A nanobody against a Bacillaceae helix-turn-helix regulator

Our starting design was a nanobody that sat against the helices of a helix-turn-helix transcriptional regulator from Bacillaceae, using its three CDR loops and part of its framework. Every structure and binding effect here was computed rather than measured.

The target sequence: MVHYEPSSFHLIREIKRMMTEKEYYFLLRRKKKITHIEIAKHIGCSQSLISRYERGNSDMSKIKIEKYRSYIDQK

The starting nanobody: QVQLQESGGGLVQPGGSLTLSCAASGYIKGIEWMGWFRQAPGKENEGVAAIDVELGILTYADSVKGRFTISRDNAKDTVYLRMNSLKPEDTAIYYCASIDDFFVSSGDYTYWGQGTQVTVSS

Residues are numbered sequentially along each chain, without an antibody numbering scheme. The nanobody's W33, F37, A50 and F102 gathered around target I15, while its I99, T110 and W112 met target L11. Further along, binder D52, L55, I57 and F103 lay against target L27, and binder E32 formed a salt bridge with target K31. Each trial edited the best nanobody so far, which we will call the parent sequence.

In trial 1, T59→S with S106→T performed on a par with the parent sequence in silico. In CDR2, serine stayed against target M18 but lost threonine's hydrogen bond to that residue's backbone. The new threonine in CDR3 only grazed target F9. The hydrogen bond apparently mattered little, and neither edit was kept.

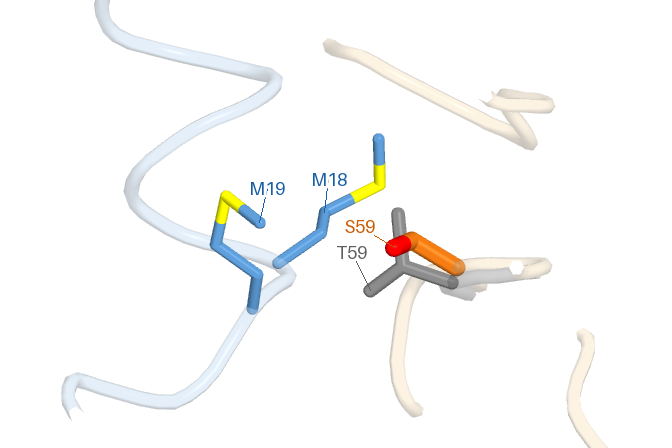
T59→S beside target M18 and M19, with the old side chain gray, the new one orange and target residues blue. These views use one predicted model apiece and draw its polar contacts as dashes; the text goes by what most predictions agree on, which may be fewer bonds.

Trial 2 combined A50→D with S105→K and underperformed by a wide margin in silico. Binder A50 had rested on target I15, and binder S105 had brushed target F9, I12 and K16. The variant could not be placed reliably, so we can only guess that a carboxylate beside target I15, or a positive charge near target K16, was unwelcome.

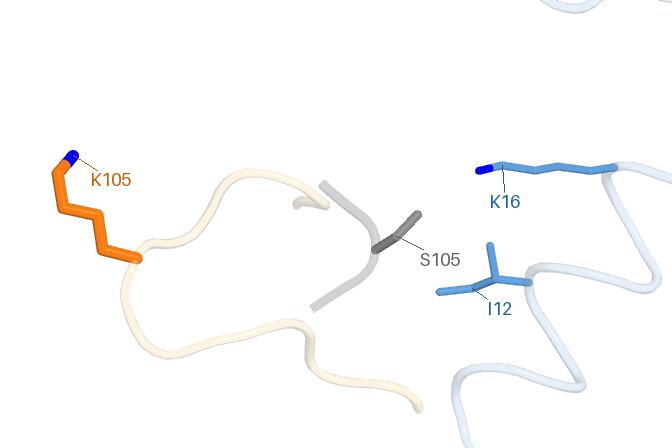
S105→K near target I12 and K16, with the variant laid onto the parent sequence's pose.

With E32→I and L55→F, trial 3 underperformed in silico. Isoleucine gave up the salt bridge to target K31, and phenylalanine kept leucine's contact with target R30 but lost target L27. Binder A50 and I99 also slipped off target I15 and I12, respectively. The lost charge pair, the looser packing or both could have been responsible.

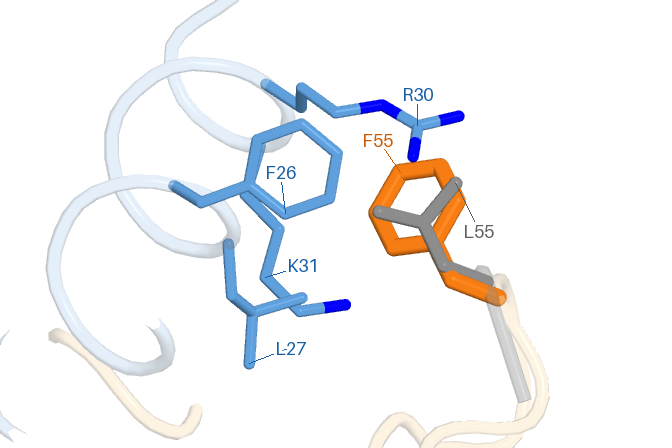
L55→F with target F26, L27, R30 and K31.

Trial 4, I57→V with I99→L, came out about level in silico. The shorter valine drew back from target F26 and only skimmed target L27, while leucine met target L11 and I12 just as isoleucine had. A little lost packing at binder position 57 seemed tolerable, and the starting design remained the parent sequence.

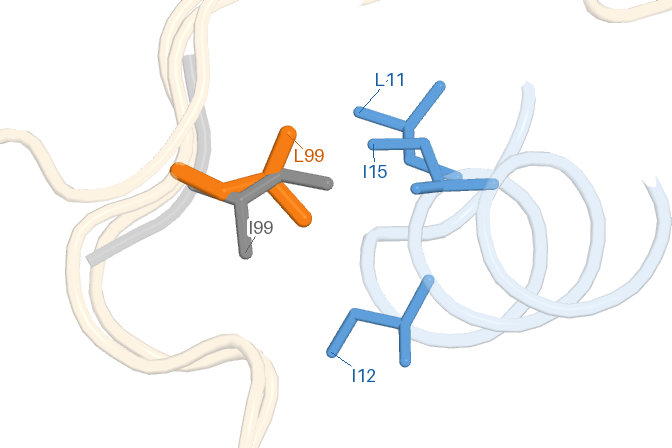
I99→L with target L11, I12 and I15.

Trial 5 brought I28→T and L55→E, and it outperformed the parent sequence in silico. Binder position 28 had no lasting target contact before or after. At position 55, glutamate kept leucine's contacts with target L27 and R30, reached target F26 and formed a salt bridge with R30. Glutamate can lay its methylenes against hydrophobic neighbours while its tip pairs with arginine, a plausible explanation, although the edits were not separated. Both were carried forward.

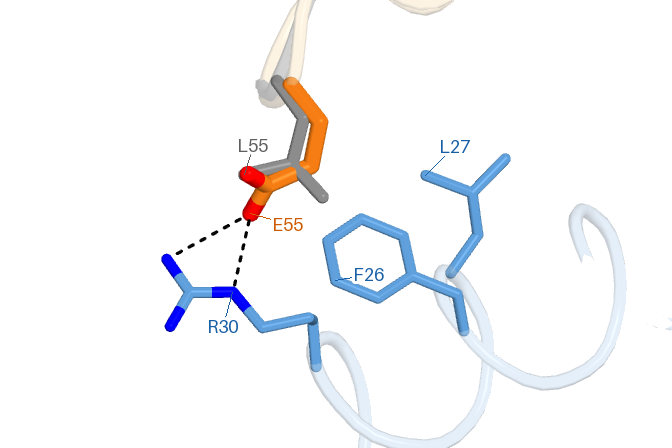
L55→E with target F26, L27 and R30.

A97→E and F102→L, in trial 6, underperformed heavily in silico. Binder F102 had spanned target I12, I15, K16, M19 and Y24. Leucine gained a backbone hydrogen bond to K16 but no longer reached M19 or Y24. Glutamate pressed against target L11, which alanine had hardly met, and hydrogen-bonded to its backbone. The whole pose shifted, and binder F37 lost target L11 and I15. The new polar contacts apparently could not pay for the lost hydrophobic fit.

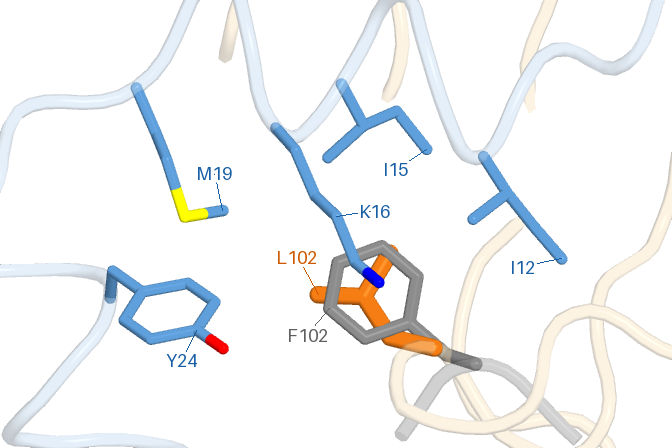
F102→L with target I12, I15, K16, M19 and Y24.

Trial 7 paired W33→F with Y109→K and outperformed the parent sequence in silico. The smaller ring in CDR1 kept target I15 and M19 while releasing target L27, and binder I57 picked up target E23. Binder position 109 had no persistent target contact as either residue. Phenylalanine may have fitted more comfortably, but the contacts do not settle which edit helped. Both joined the parent sequence.

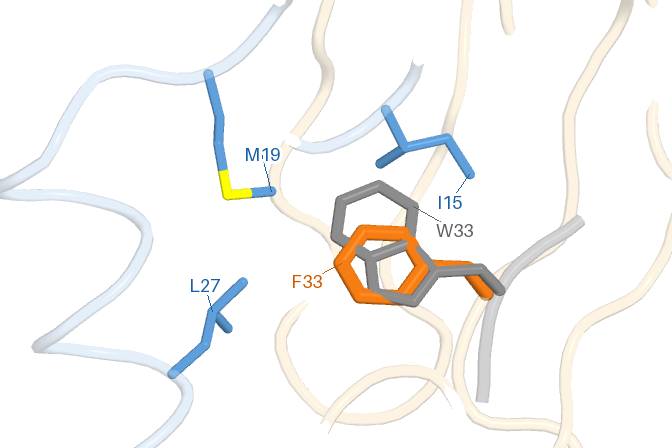
W33→F with target I15, M19 and L27.

In trial 8, F33→Y with F102→N strongly underperformed in silico. Tyrosine held on to target I15 and M19 and added target K31. Asparagine, however, kept none of the contacts that binder F102 had made, and a hydrogen bond from binder S105 to target K16 disappeared. Putting a small polar amide in place of a broadly engaged ring was the likelier cause.

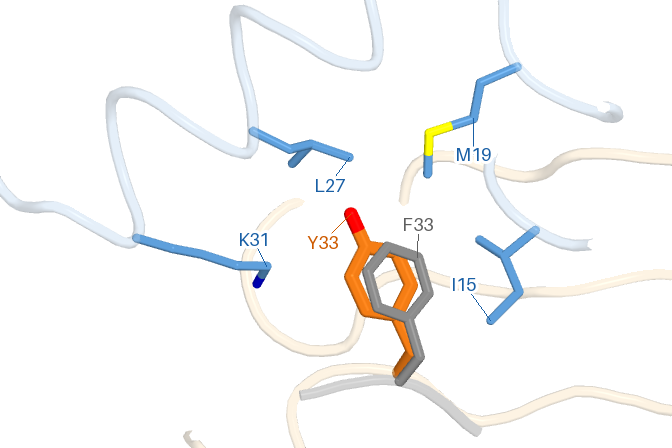
F33→Y with target I15, M19, L27 and K31.

Trial 9 made the edits F33→G and F102→L, and the variant underperformed severely in silico. Glycine, having no side chain, let go of target I15 and M19, and leucine retained only target I15. Binder D101 gained a salt bridge with target K31, but that seemed poor compensation for removing both rings from the same hydrophobic patch.

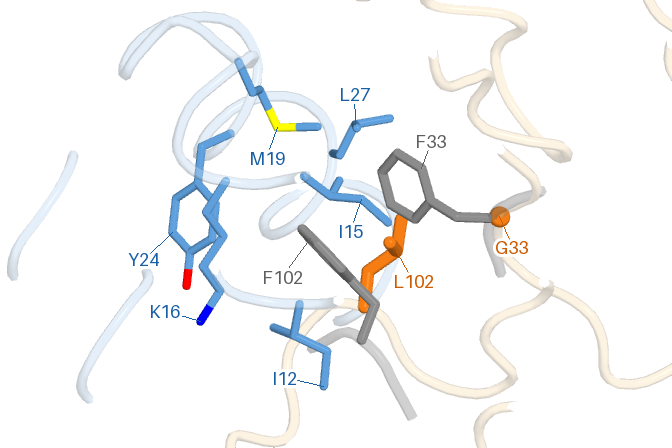
F33→G and F102→L with target I12, I15, K16, M19, Y24 and L27.

For trial 10, the edits were E32→M and D101→P, which greatly underperformed in silico. Methionine lay against target K31 but could not pair with its charge. Proline met target I15, where aspartate had only brushed target I12. Next door, binder F102 left target I12 and I15 for target L27 and L28. Proline restricts the backbone and may have redirected CDR3, though the missing salt bridge could also have contributed.

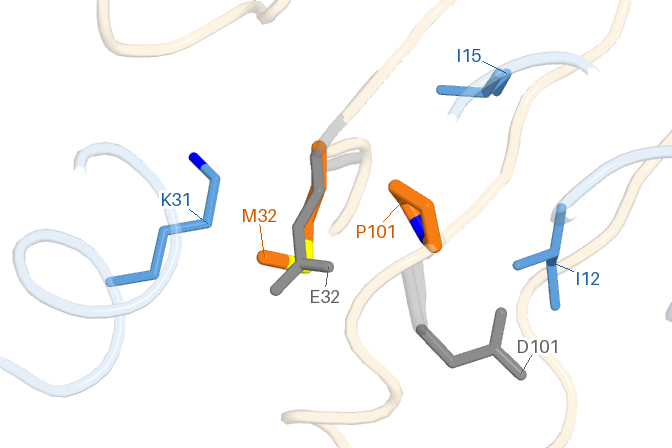
E32→M and D101→P near target I12, I15 and K31, with the old binder laid onto the new pose.

Trial 11, A50→F with F102→Y, underperformed by a large margin in silico. The new phenylalanine reached target M18 as well as I15, while tyrosine kept most of the old ring's contacts but lost target M19. Binder F37 came off target I15, and binder I99 off target L11. Extra bulk at position 50 may have crowded the interface, or the tyrosine hydroxyl may have been costly to bury.

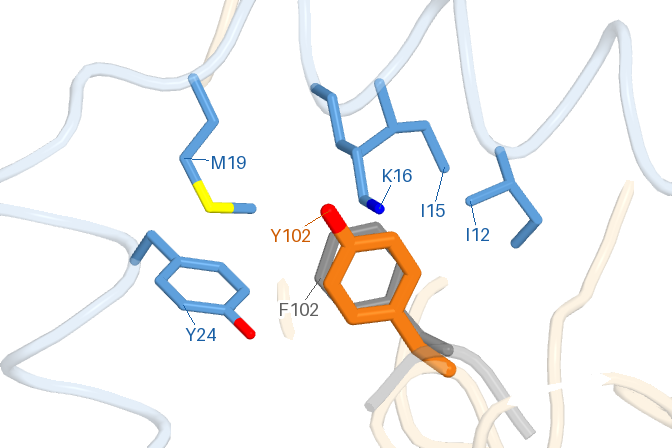
F102→Y with target I12, I15, K16, M19 and Y24.

F33→Y and D52→P came together in trial 12 and underperformed sharply in silico. Tyrosine kept target I15 but lost M19, and proline gave up aspartate's contact with target L27. Nearby, binder E55 lost its packing against target F26 and L27, suggesting that proline had distorted CDR2. The tyrosine's share remained uncertain, since it was never tried alone.

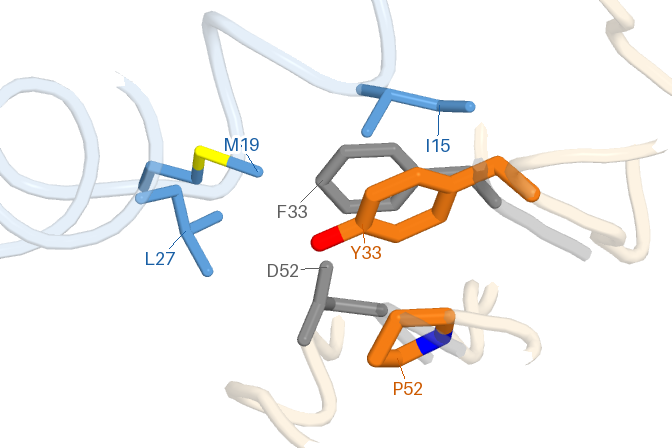
F33→Y and D52→P with target I15, M19 and L27.

Trial 13 introduced T59→V and I99→R, which outperformed the parent sequence in silico. Valine lay against target M18 and M19, as the similarly shaped threonine had. Arginine kept target L11, released target I12 and hydrogen-bonded to target S8. Binder W112 gained a hydrogen bond to the backbone of target P6, while binder S105 lost its bond to target K16. Arginine's long stem and polar tip may have suited a spot where leucine adjoins serine, and valine may have suited the methionines. Both edits were kept.

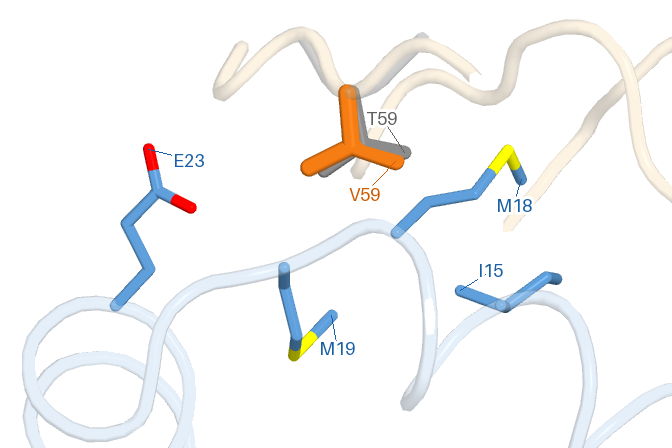
T59→V with target I15, M18, M19 and E23.

In trial 14, D52→A with V59→T roughly matched the parent sequence in silico. Alanine still touched target L27, threonine still met target M18 and M19, and binder D101 gained a salt bridge with target K31. Unless effects cancelled, neither the charge at binder position 52 nor the choice between valine and threonine mattered much. The parent sequence stood.

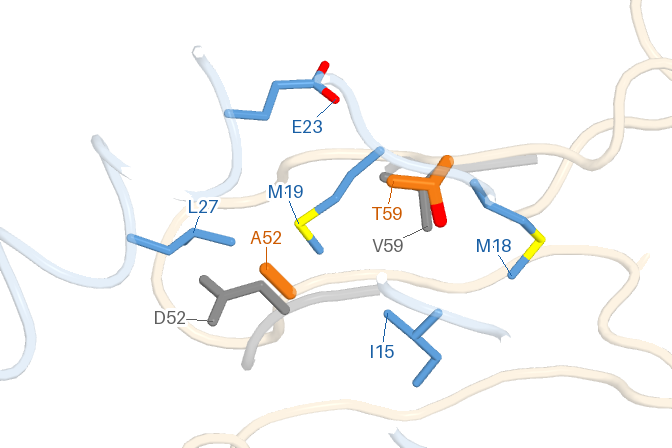
D52→A and V59→T with target I15, M18, M19, E23 and L27.

Trial 15 combined E55→Y with T110→S and made little difference in silico. Tyrosine covered target F26, L27 and R30 as glutamate had, with a hydrogen bond to R30 replacing the salt bridge. Serine kept threonine's hydrogen bond to target S8 but lost target L11. Packing plus a polar partner for target R30 thus seemed sufficient, even without a charge. Neither edit was adopted.

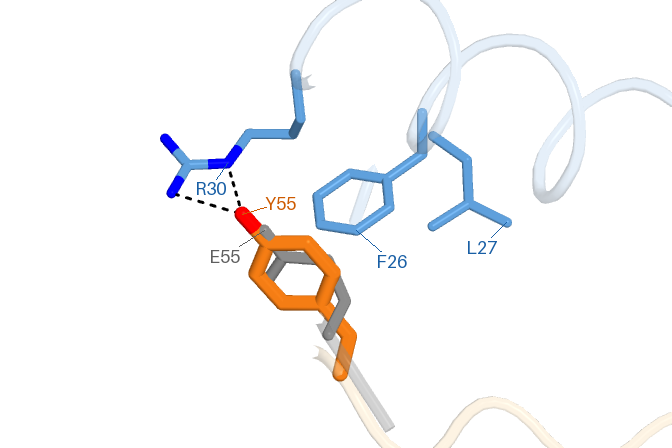
E55→Y with target F26, L27 and R30.

With A97→K and F102→T, trial 16 underperformed drastically in silico. Binder A97 had sat just within reach of target L11, and binder F102 had covered target I12, I15, K16 and M19. No trustworthy arrangement emerged for the variant, so new contacts cannot explain the result. A long charged side chain near target L11 and the loss of the ring were both plausible liabilities.

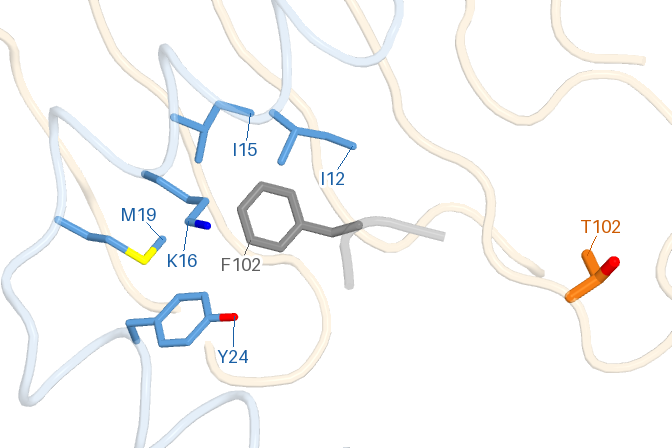
F102→T near target I12, I15, K16, M19 and Y24, with the variant laid onto the parent sequence's pose.

V59→T and T110→S, in trial 17, ran about even with the parent sequence in silico and were not kept. Threonine preserved the contacts with target M18 and M19, and serine again held target S8 while losing L11. Undoing the valine had now been tolerated alongside different edits, which pointed indirectly to binder R99 as the more useful change in trial 13.

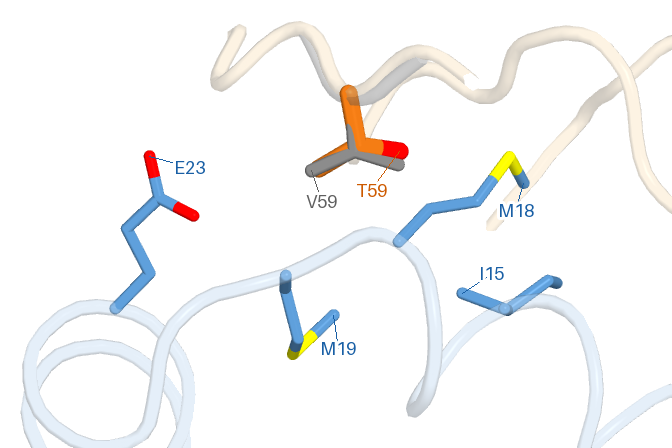
V59→T with target I15, M18, M19 and E23.

Trial 18 paired F102→P with S105→N and underperformed heavily in silico. Binder S105 had only grazed target I12, whereas binder F102 had lain across target I12, I15, K16 and M19. The variant's placement was too uncertain to read contacts from. Proline would both remove the ring and constrain the loop, making it the likelier culprit.

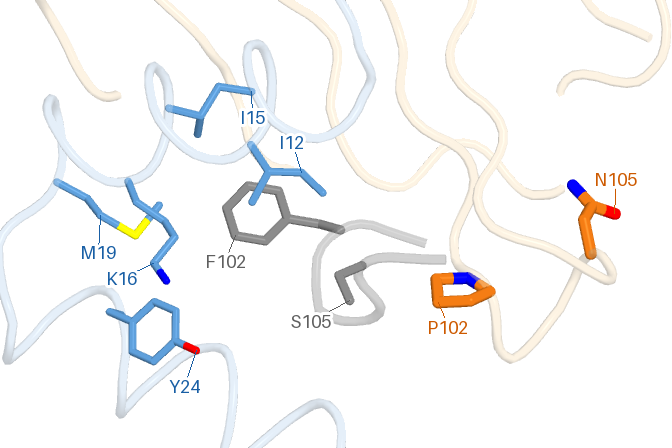
F102→P and S105→N near target I12, I15, K16, M19 and Y24, with the variant laid onto the parent sequence's pose.

The best design overall came from trial 13, carrying I28→T, W33→F, L55→E, T59→V, I99→R and Y109→K. It far outperformed the starting design in silico, and its interface was predicted with confidence.

Its sequence: QVQLQESGGGLVQPGGSLTLSCAASGYTKGIEFMGWFRQAPGKENEGVAAIDVEEGILVYADSVKGRFTISRDNAKDTVYLRMNSLKPEDTAIYYCASRDDFFVSSGDKTYWGQGTQVTVSS

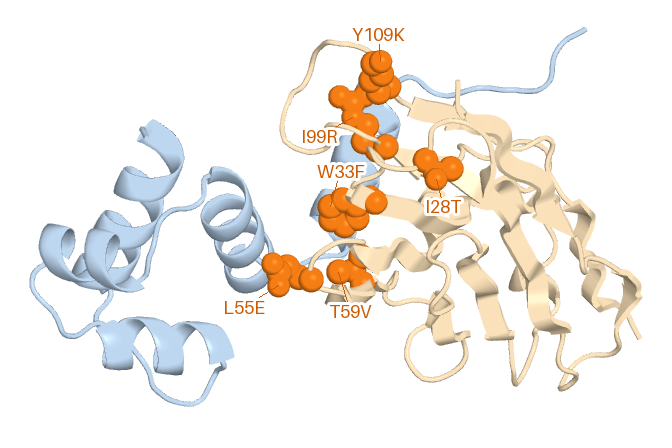
The whole final complex, with the target pale blue, the binder pale orange and side chains that differ from the start as orange spheres.

So what did this target want from a binder? The predictions favored a hydrophobic centre around target I15 and M19, built from phenylalanines at binder positions 33, 37 and 102, with a small alanine at 50. Every replacement of binder F102 came with a large predicted loss, although always alongside another edit. Binder F103 against target Y24, L27 and L28, and binder N45 and W112 near target P6, extended the interface but were never varied.

Around that centre, the predictions favored side chains able to make polar contacts: glutamate or tyrosine at binder position 55 for target R30, glutamate at 32 for target K31, and arginine at 99 with threonine or serine at 110 for target S8. Binder positions 52, 57 and 59 tolerated modest changes. The edits to avoid, as far as paired trials can tell, were those that removed the central rings, put bulk or charge at binder positions 50 and 97, or placed proline at 52, 101 or 102 in the contacting loops.